# A nanobody against a phage head-tail joining protein

How does one protein cover a surface that is oily in one place and charged right next to it? That was the problem posed by this site on a phage head-tail joining protein from Paracoccaceae. A helix and neighbouring strands displayed leucines and isoleucines among arginines, histidines and threonines, and a binder had to bury the former without stranding the latter.

Here is the target: MGLREIATRLIGTHGRAVTVQREPPGTPDGYGGVNPGTWTDYPATAATTLFDEELAAIAGGLMEAGDLRLCVAAEGLAITPEVGDRVVAEGETYRVIRVTTHGTDGSAAYYELQVRRDPVA

And here is the starting nanobody: QVQLVESGGGLVQAGGSLRLSCTASGRTSGIYAMAWFRQAPGKEREFLATVGWIGEKTYYMDSVKGRFTISRDKGKNTVYLQMDSLKPEDTAVYYCTALTIDEIFELYWGQGTQVTVSS

This is the structural model for those sequences.
């Protein structure tokens, strides 16, 4: 039993559903530009230093600035999060600005994300 | 750091009950969840049950659901495992864990307490 299994169980139980979103590369439009891609949703489970009521208060606009830290279970997430991805939590959209992978034996157990509210989402 | 001390293990007849306790000390303000695991001789450590520290959400593995109850007392920084209808296959060292979330997840483990269930 390794860190990945423990993270899956504890984050999966006590965390909350979020959505990681990634914009695929645009496609050429035939005129030297690109058609933008459609953001793709990847379901995930995350825990944060902010608990349910505190995160809901931030999503409701009680906190206007600052970054959040999310710990996202790697099990069940189809992509590895990257800077520039988005996270949707409690109806609010955040931009991923930092990713740290935690794990053992060359496999990710969870991702630590630093996220910032994205006012133009 | 967080230190965890388990107690309440011992010898019990099949069908009996035990209550395990685990008390956290040190930097406990970041505790997010606590959990119980066990390890029988020659087997891998097995997750049993977990309880959230702010919310009271619980989860149990099927092998213990209905027989074991996890609970907590935040004022004492203590998690409990009430074990009823014990079977010889419940014989193991029982470990408490705490998951803290100050900036990242950190896992802390107790030293373990032996539970022996005789036929």
């Amino acid at each position: 039993m390794g860190l990945r299994e423990i993270a899956t169980r504890l984050i999966g139980t006590h965390g909350r559903a979020v959505t990681v979103q990634r914009e695929p590369p645009g496609t050429p439009d035939g005129y030297g530009g690109v058609n933008p891609g459609t953001w793709t949703d990847y379901p995930a489970t995350a825990a944060t230093t902010l608990f349910d009521e505190e995160l809901a208060a931030i999503a409701g606009g009680l906190m206007e600035a600052g970054d959040l830290r999310l710990c996202v279970a790697a099990e069940g997430l189809a992509i590895t999060p990257e800077v520039g991805d988005r996270v949707v939590a409690e109806g609010e959209t955040y931009r991923v600005i930092r990713v740290t992978t935690h794990g053992t034996d060359g496999s990710a157990a969870y991702y630590e994300l630093q996220v910032r509210r994205d006012p133009v989402a | 750091q967080v230190q965890l001390v388990e107690s309440g293990g011992g010898l019990v007849q099949a069908g009996g009950s035990l209550r395990l306790s685990c008390t956290a000390s040190g930097r406990t303000s970041g505790i997010y969840a606590m959990a119980w695991f066990r390890q029988a001789p020659g087997k891998e450590r097995e997750f049993l049950a977990t309880v959230g520290w702010i919310g009271e959400k619980t989860y149990y593995m099927d092998s213990v659901k209905g027989r074991f109850t996890i609970s907590r007392d935040k004022g004492k920084n203590t998690v409990y495992l009430q074990m009823d209808s014990l079977k010889p296959e419940d014989t193991a060292v029982y470990y408490c864990t705490a998951l803290t979330i100050d900036e990242i997840f950190e896992l802390y483990w107790g030293q373990g307490t032996q539970v022996t269930v005789s036929s």

Every structure and effect described here was predicted by computer, and none was confirmed by experiment. Residues are numbered sequentially along each chain, without an antibody numbering scheme. In each trial, a script mutated the best nanobody so far, which I will call the parent.

At the outset, the nanobody's CDR1, CDR2 and framework lay along the target's N-terminal helix, while CDR3 reached from that helix to the strands.

## CDR3 and the edge of CDR1

Trial 1 was E103I, in CDR3, where the glutamate only grazed target R69 and E112. The prediction was essentially unchanged, and the parent stayed. The isoleucine met target I58 and made a backbone hydrogen bond to R69. Elsewhere, binder I101 also bonded to R69, and binder R27 formed a salt bridge with target E54. So already we see that extra contacts need not mean a better design.

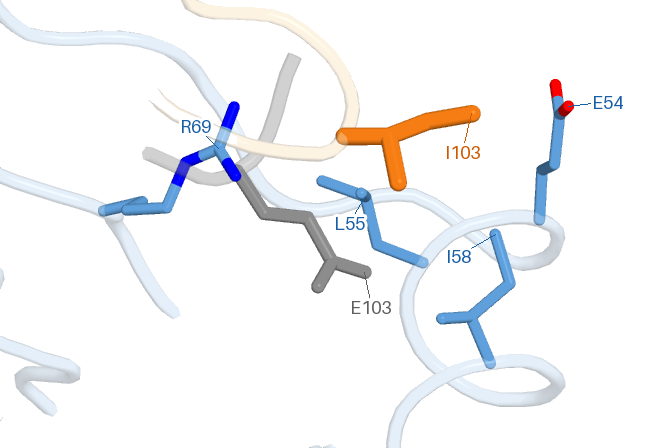
E103I near target E54, I58 and R69, with the old side chain gray, the new one orange and target residues blue. Each close-up shows one of several predicted models, with close polar atoms joined by dashes; a bond that most other predictions lack is treated as absent in the text.

Trial 2 combined Y32F in CDR1 with D102G in CDR3. The tyrosine had rested on target H14 and A47 and hydrogen-bonded to the H14 backbone, while the aspartate had no lasting contact. This brought a predicted gain, and both mutations entered the parent. F32 gave up the hydrogen bond but added target I11, and G102 lay loosely against the strands. Removing a hydroxyl beside nonpolar residues may have helped, as may removing a charge near target E112, but the trial could not separate the two.

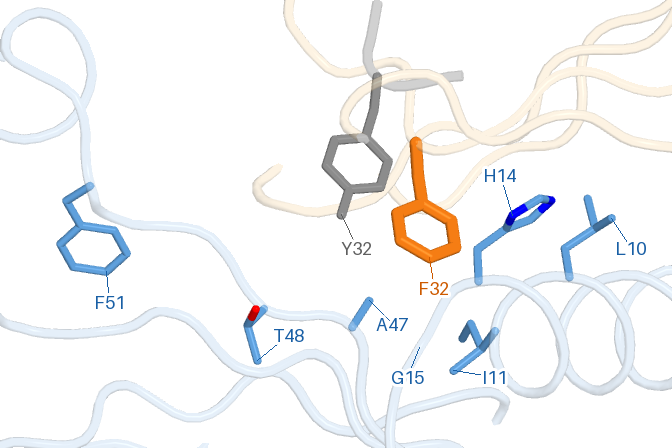
Y32F among target L10, I11, H14 and A47.

## Along the helix and onto the strands

Trial 3, L99R, replaced a CDR3 leucine that sat against target A7 and L10. The result was a large predicted loss, with no reliable placement of the nanobody. Presumably a long, charged side chain was a poor partner for this nonpolar face of the helix.

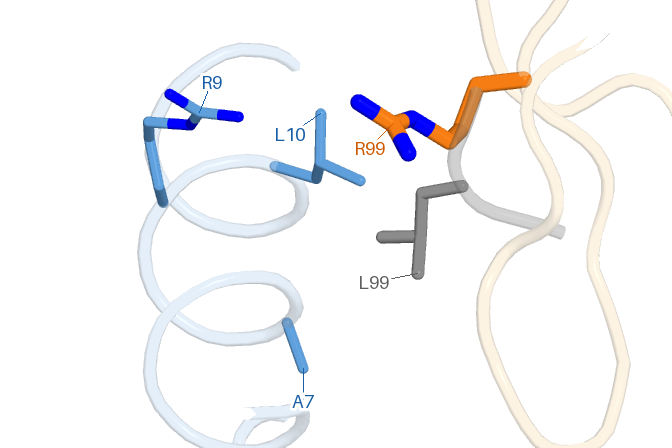
L99R beside target A7, R9 and L10.

Trial 4 paired G52N with L99V. The CDR2 glycine had used its backbone to hydrogen-bond to target H14, and the leucine covered target A7 and L10. Again the predicted loss was large, and the binding mode was left uncertain. Asparagine may have crowded the helix, or valine may have been too short to reach it; either could have been responsible.

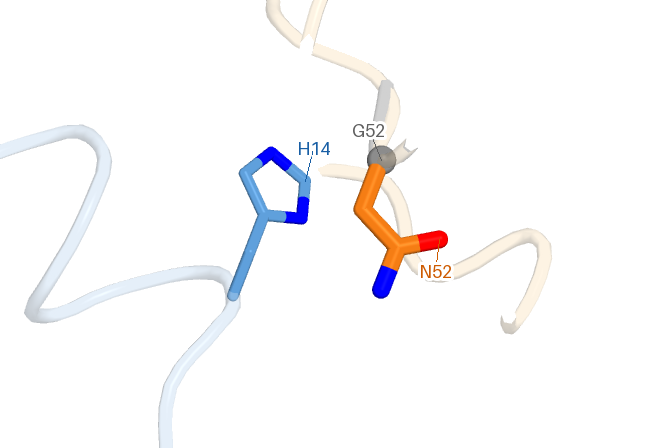
G52N near target H14, with the variant laid onto the parent's pose.

In trial 5, G102K put a lysine where glycine had brushed target R69, C71, Y110 and E112. The prediction hardly moved, so the glycine stayed. K102 hydrogen-bonded to target R69 through its backbone, and binder Y59 recovered contact with target R9, while F32 lost target I11 and L99 lost target A7. Position 102 apparently had room for a long side chain but little use for this one.

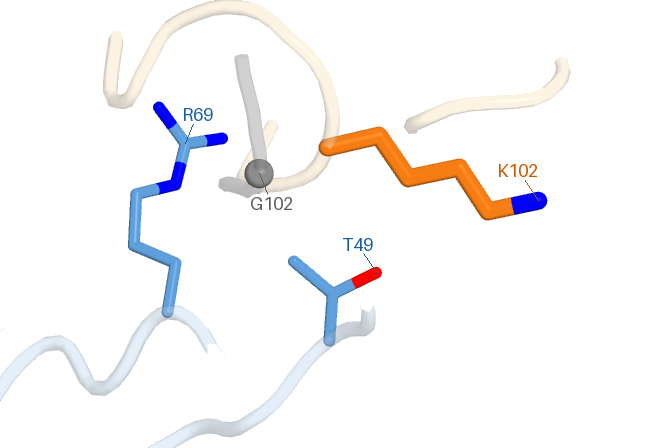
G102K beside target T49 and R69, with the old binder laid onto the new pose.

Trial 6 was G52Y alone, at the glycine whose backbone bonded to target H14. A large predicted loss followed, and no trustworthy complex emerged. With the backbone so close to the target, there was probably no space for a ring. That would also fit the asparagine in trial 4.

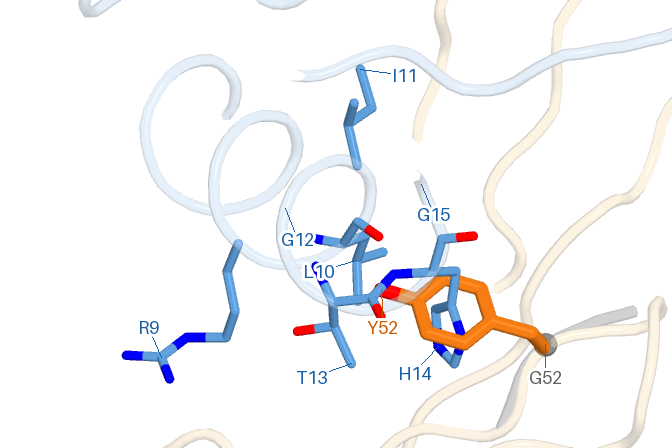
G52Y by target residues R9 to G15, with the variant laid onto the parent's pose.

Trial 7 made I101L in CDR3, where the parent's isoleucine touched target C71. It gave a predicted gain and was carried forward. The leucine kept C71 and reached target I11 and Y110 as well, while binder F32 picked up target L10. These side chains are isomers, so shape was the likely reason: branching one carbon farther out seemed to fill the space between helix and strands better.

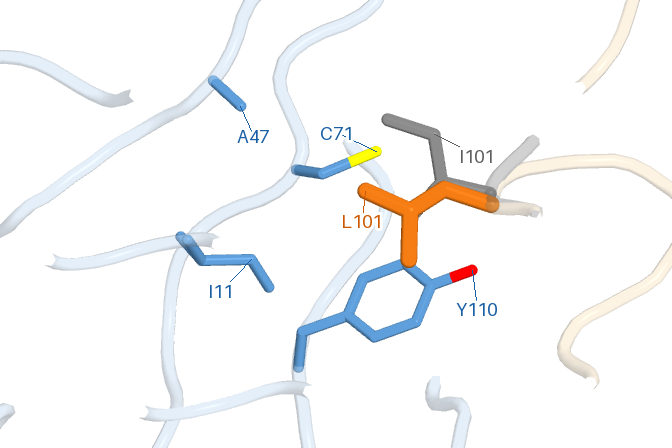
I101L among target I11, A47, C71 and Y110.

Trial 8 tried G52Y on this new parent, whose glycine still had its backbone bond to target H14. Once more there was a large predicted loss, without a dependable pose. The change in CDR3 had evidently made no room at CDR2.

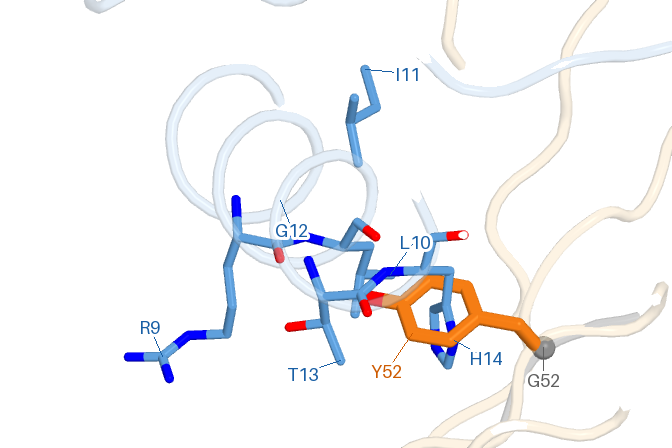
G52Y by target residues R9 to H14, with the variant laid onto the parent's pose.

## The aromatic side chains and CDR2

Trial 9 combined F32Y and F105L. F32 had been touching target L10, I11, H14 and A47, and F105, in CDR3, was nestled among target L3, A7, H102, G103, A109 and Y110. Together they produced a large predicted loss, and the nanobody could not be placed with confidence. The starting design had accommodated Y32, which casts suspicion on the missing ring at 105, although neither mutation was isolated here.

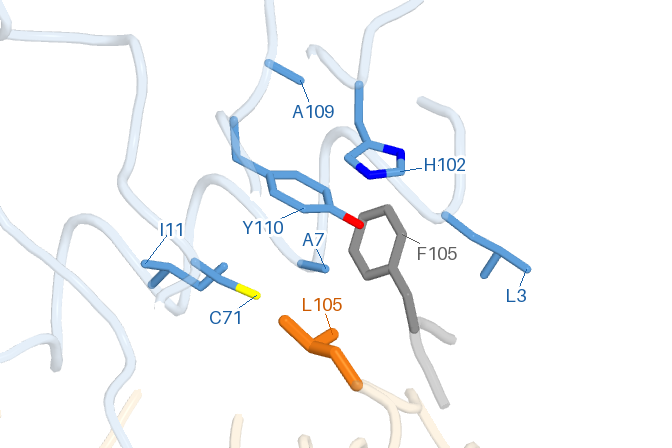
F105L among target L3, A7, H102, A109 and Y110.

Trial 10, K57S, shortened a CDR2 lysine that hydrogen-bonded to the backbone of target T13. This was a predicted gain, and serine joined the parent. S57 bonded to target H14 instead, while binder A33 lost contact with that histidine. A short hydroxyl side chain may have offered a hydrogen bond at less cost than a flexible lysine, and it also removed a positive charge from the neighbourhood of target R9.

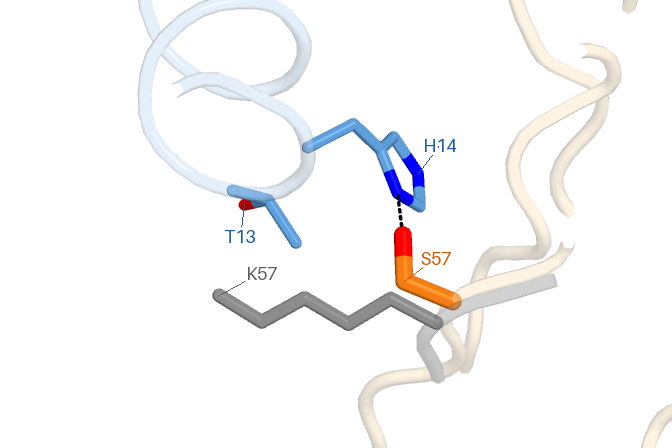
K57S beside target T13 and H14.

Trial 11 changed only the phenylalanine lying between target L3 and A7 on the helix and H102, G103, A109 and Y110 opposite. The mutation, F105I, caused a large predicted loss. Isoleucine retained just target L3 and Y110. Being hydrophobic was apparently not enough, and the position seemed to need the breadth of a ring.

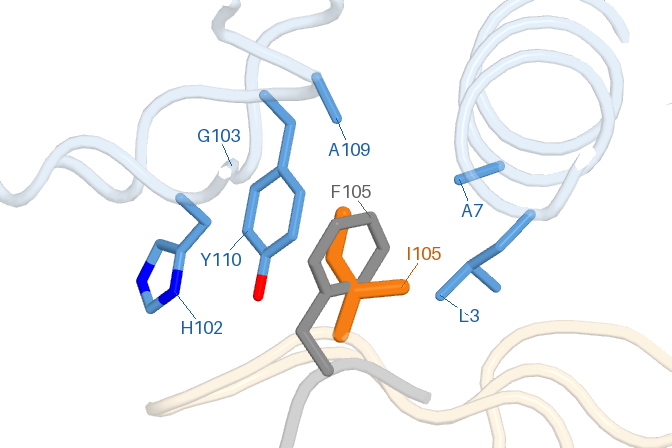
F105I among target L3, A7, H102, G103, A109 and Y110.

## The two ends of the helix

Trial 12 brought Y59E in CDR2 together with L107I in CDR3. The tyrosine had leaned on target T13, and the leucine on target L3 and I6. The pair yielded a predicted gain and became part of the parent.

E59 formed a salt bridge with target R9 and a hydrogen bond to T13, while I107 added target A7 and Y110 to the leucine's contacts. The pose also shifted: binder T97 met target I6, and F32 left target L10 and I11. Charge pairing and closer nonpolar fit were both plausible contributors, but this trial could not divide the credit.

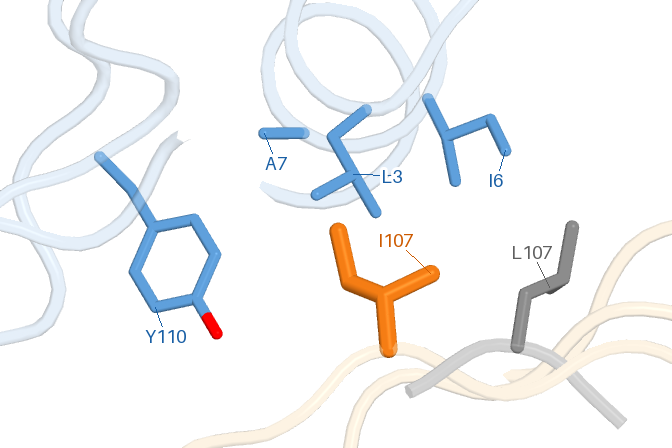
L107I among target L3, I6, A7 and Y110.

## CDR3 between strands and helix

Trial 13 was E103P, at a glutamate whose backbone now hydrogen-bonded to target R69. There was no appreciable predicted change, and the parent was kept. Proline preserved the bond and touched target I58. As with isoleucine earlier, the side chain seemed to matter little, perhaps because the bond came from the main chain.

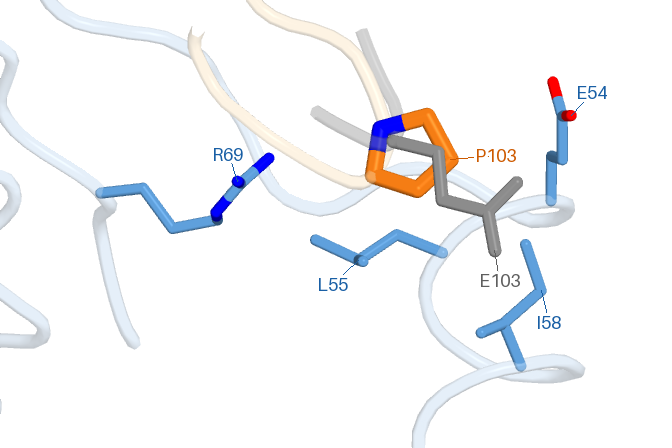
E103P near target E54, L55, I58 and R69.

Trial 14 revisited F105I in different surroundings. Since the shift, the ring had lain against target R69, L70, C71 and E112, with its backbone bonded to Y110. The predicted loss was again large. Isoleucine touched only target C71 and Y110, the backbone bond disappeared, and binder L101 lost target C71. In either pose, the smaller, branched side chain seemed unable to cover what the ring had.

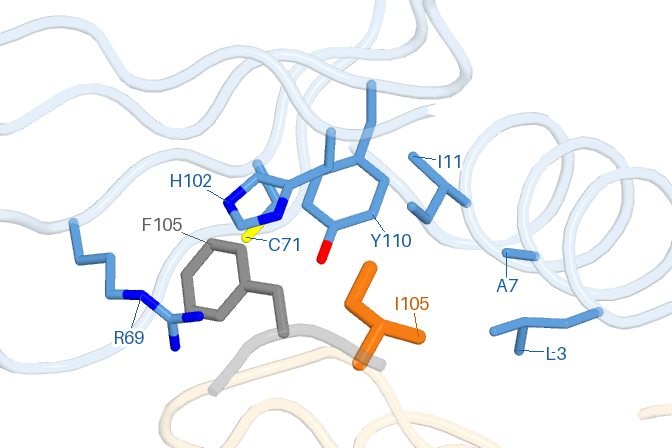
F105I with target R69, C71, H102 and Y110.

Trial 15, I107L, restored leucine where isoleucine contacted target L3, I6, A7 and Y110. It came out as a predicted loss. Leucine reached only L3 and I6, while binder T97 lost target I6 and L99 lost target C71. Because E59 was left in place, this showed that isoleucine itself was favored in this parent, probably through branching close to the backbone.

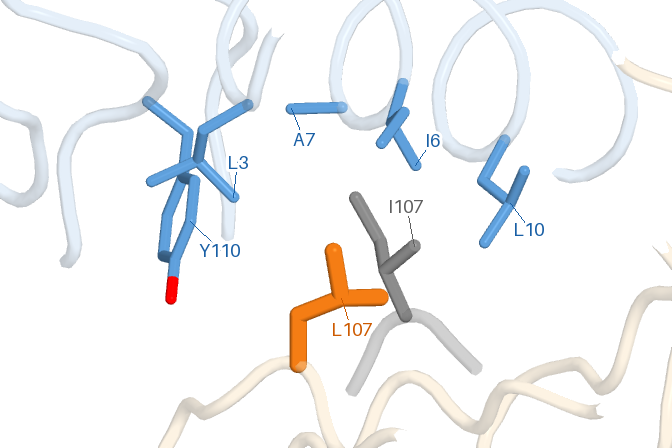
I107L among target L3, I6, A7, L10 and Y110.

Trial 16 joined E103P and F105I. The glutamate's backbone had bonded to target R69, and the phenylalanine had spread over target R69, L70, C71 and E112 while bonding to Y110. The outcome was a predicted loss, though milder than for F105I alone. The pose moved, with P103 against target E54 and I58, and binder L101 making a backbone bond to R69. I105 again reached only target C71 and Y110. Proline may have allowed a rearrangement that partly offset the missing ring.

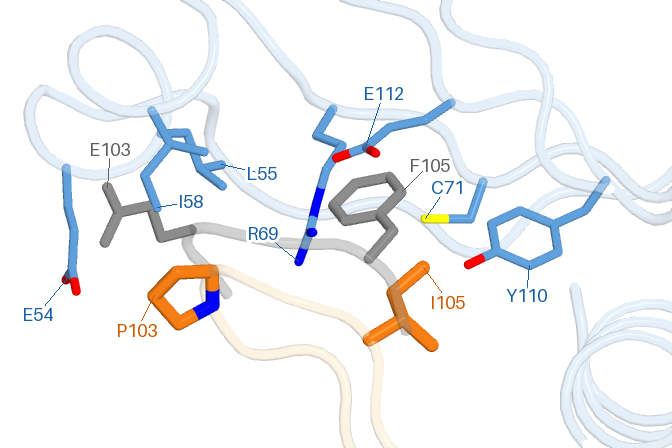
F105I and E103P with target E54, I58, R69, C71, Y110 and E112.

## The whole interface

The best design overall came from trial 12 and carried Y32F, K57S, Y59E, I101L, D102G and L107I. It represented a large predicted gain over the start, although its modelled interface was only moderately confident.

Its sequence was: QVQLVESGGGLVQAGGSLRLSCTASGRTSGIFAMAWFRQAPGKEREFLATVGWIGESTEYMDSVKGRFTISRDKGKNTVYLQMDSLKPEDTAVYYCTALTLGEIFEIYWGQGTQVTVSS

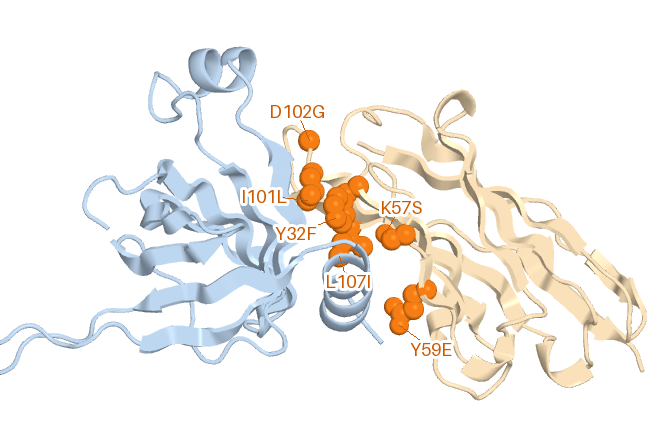
The final complex, with the target pale blue, the binder pale orange and side chains that differ from the start as orange spheres.

So what did this target want? Across the helix and strands, the predictions favored nonpolar side chains of particular shapes in CDR3. These were phenylalanine at 105 against target R69 to C71, leucine at 101 by target A47 and C71, and isoleucine at 107 by target L3, I6, A7 and Y110. Leucine was also retained at 99, on target L10.

Around target T13 and H14, they favored small CDR2 residues able to hydrogen-bond: glycine at 52 and serine at 57. Binder F32 against target H14 and A47, and binder E59 paired with target R9, belonged to predicted gains but were never tested alone. Binder positions 102 and 103 held target R69 through their backbones and tolerated quite different side chains.

The changes to avoid, according to the predictions, were bulk at binder position 52, arginine at 99, and an aliphatic side chain in place of the ring at 105.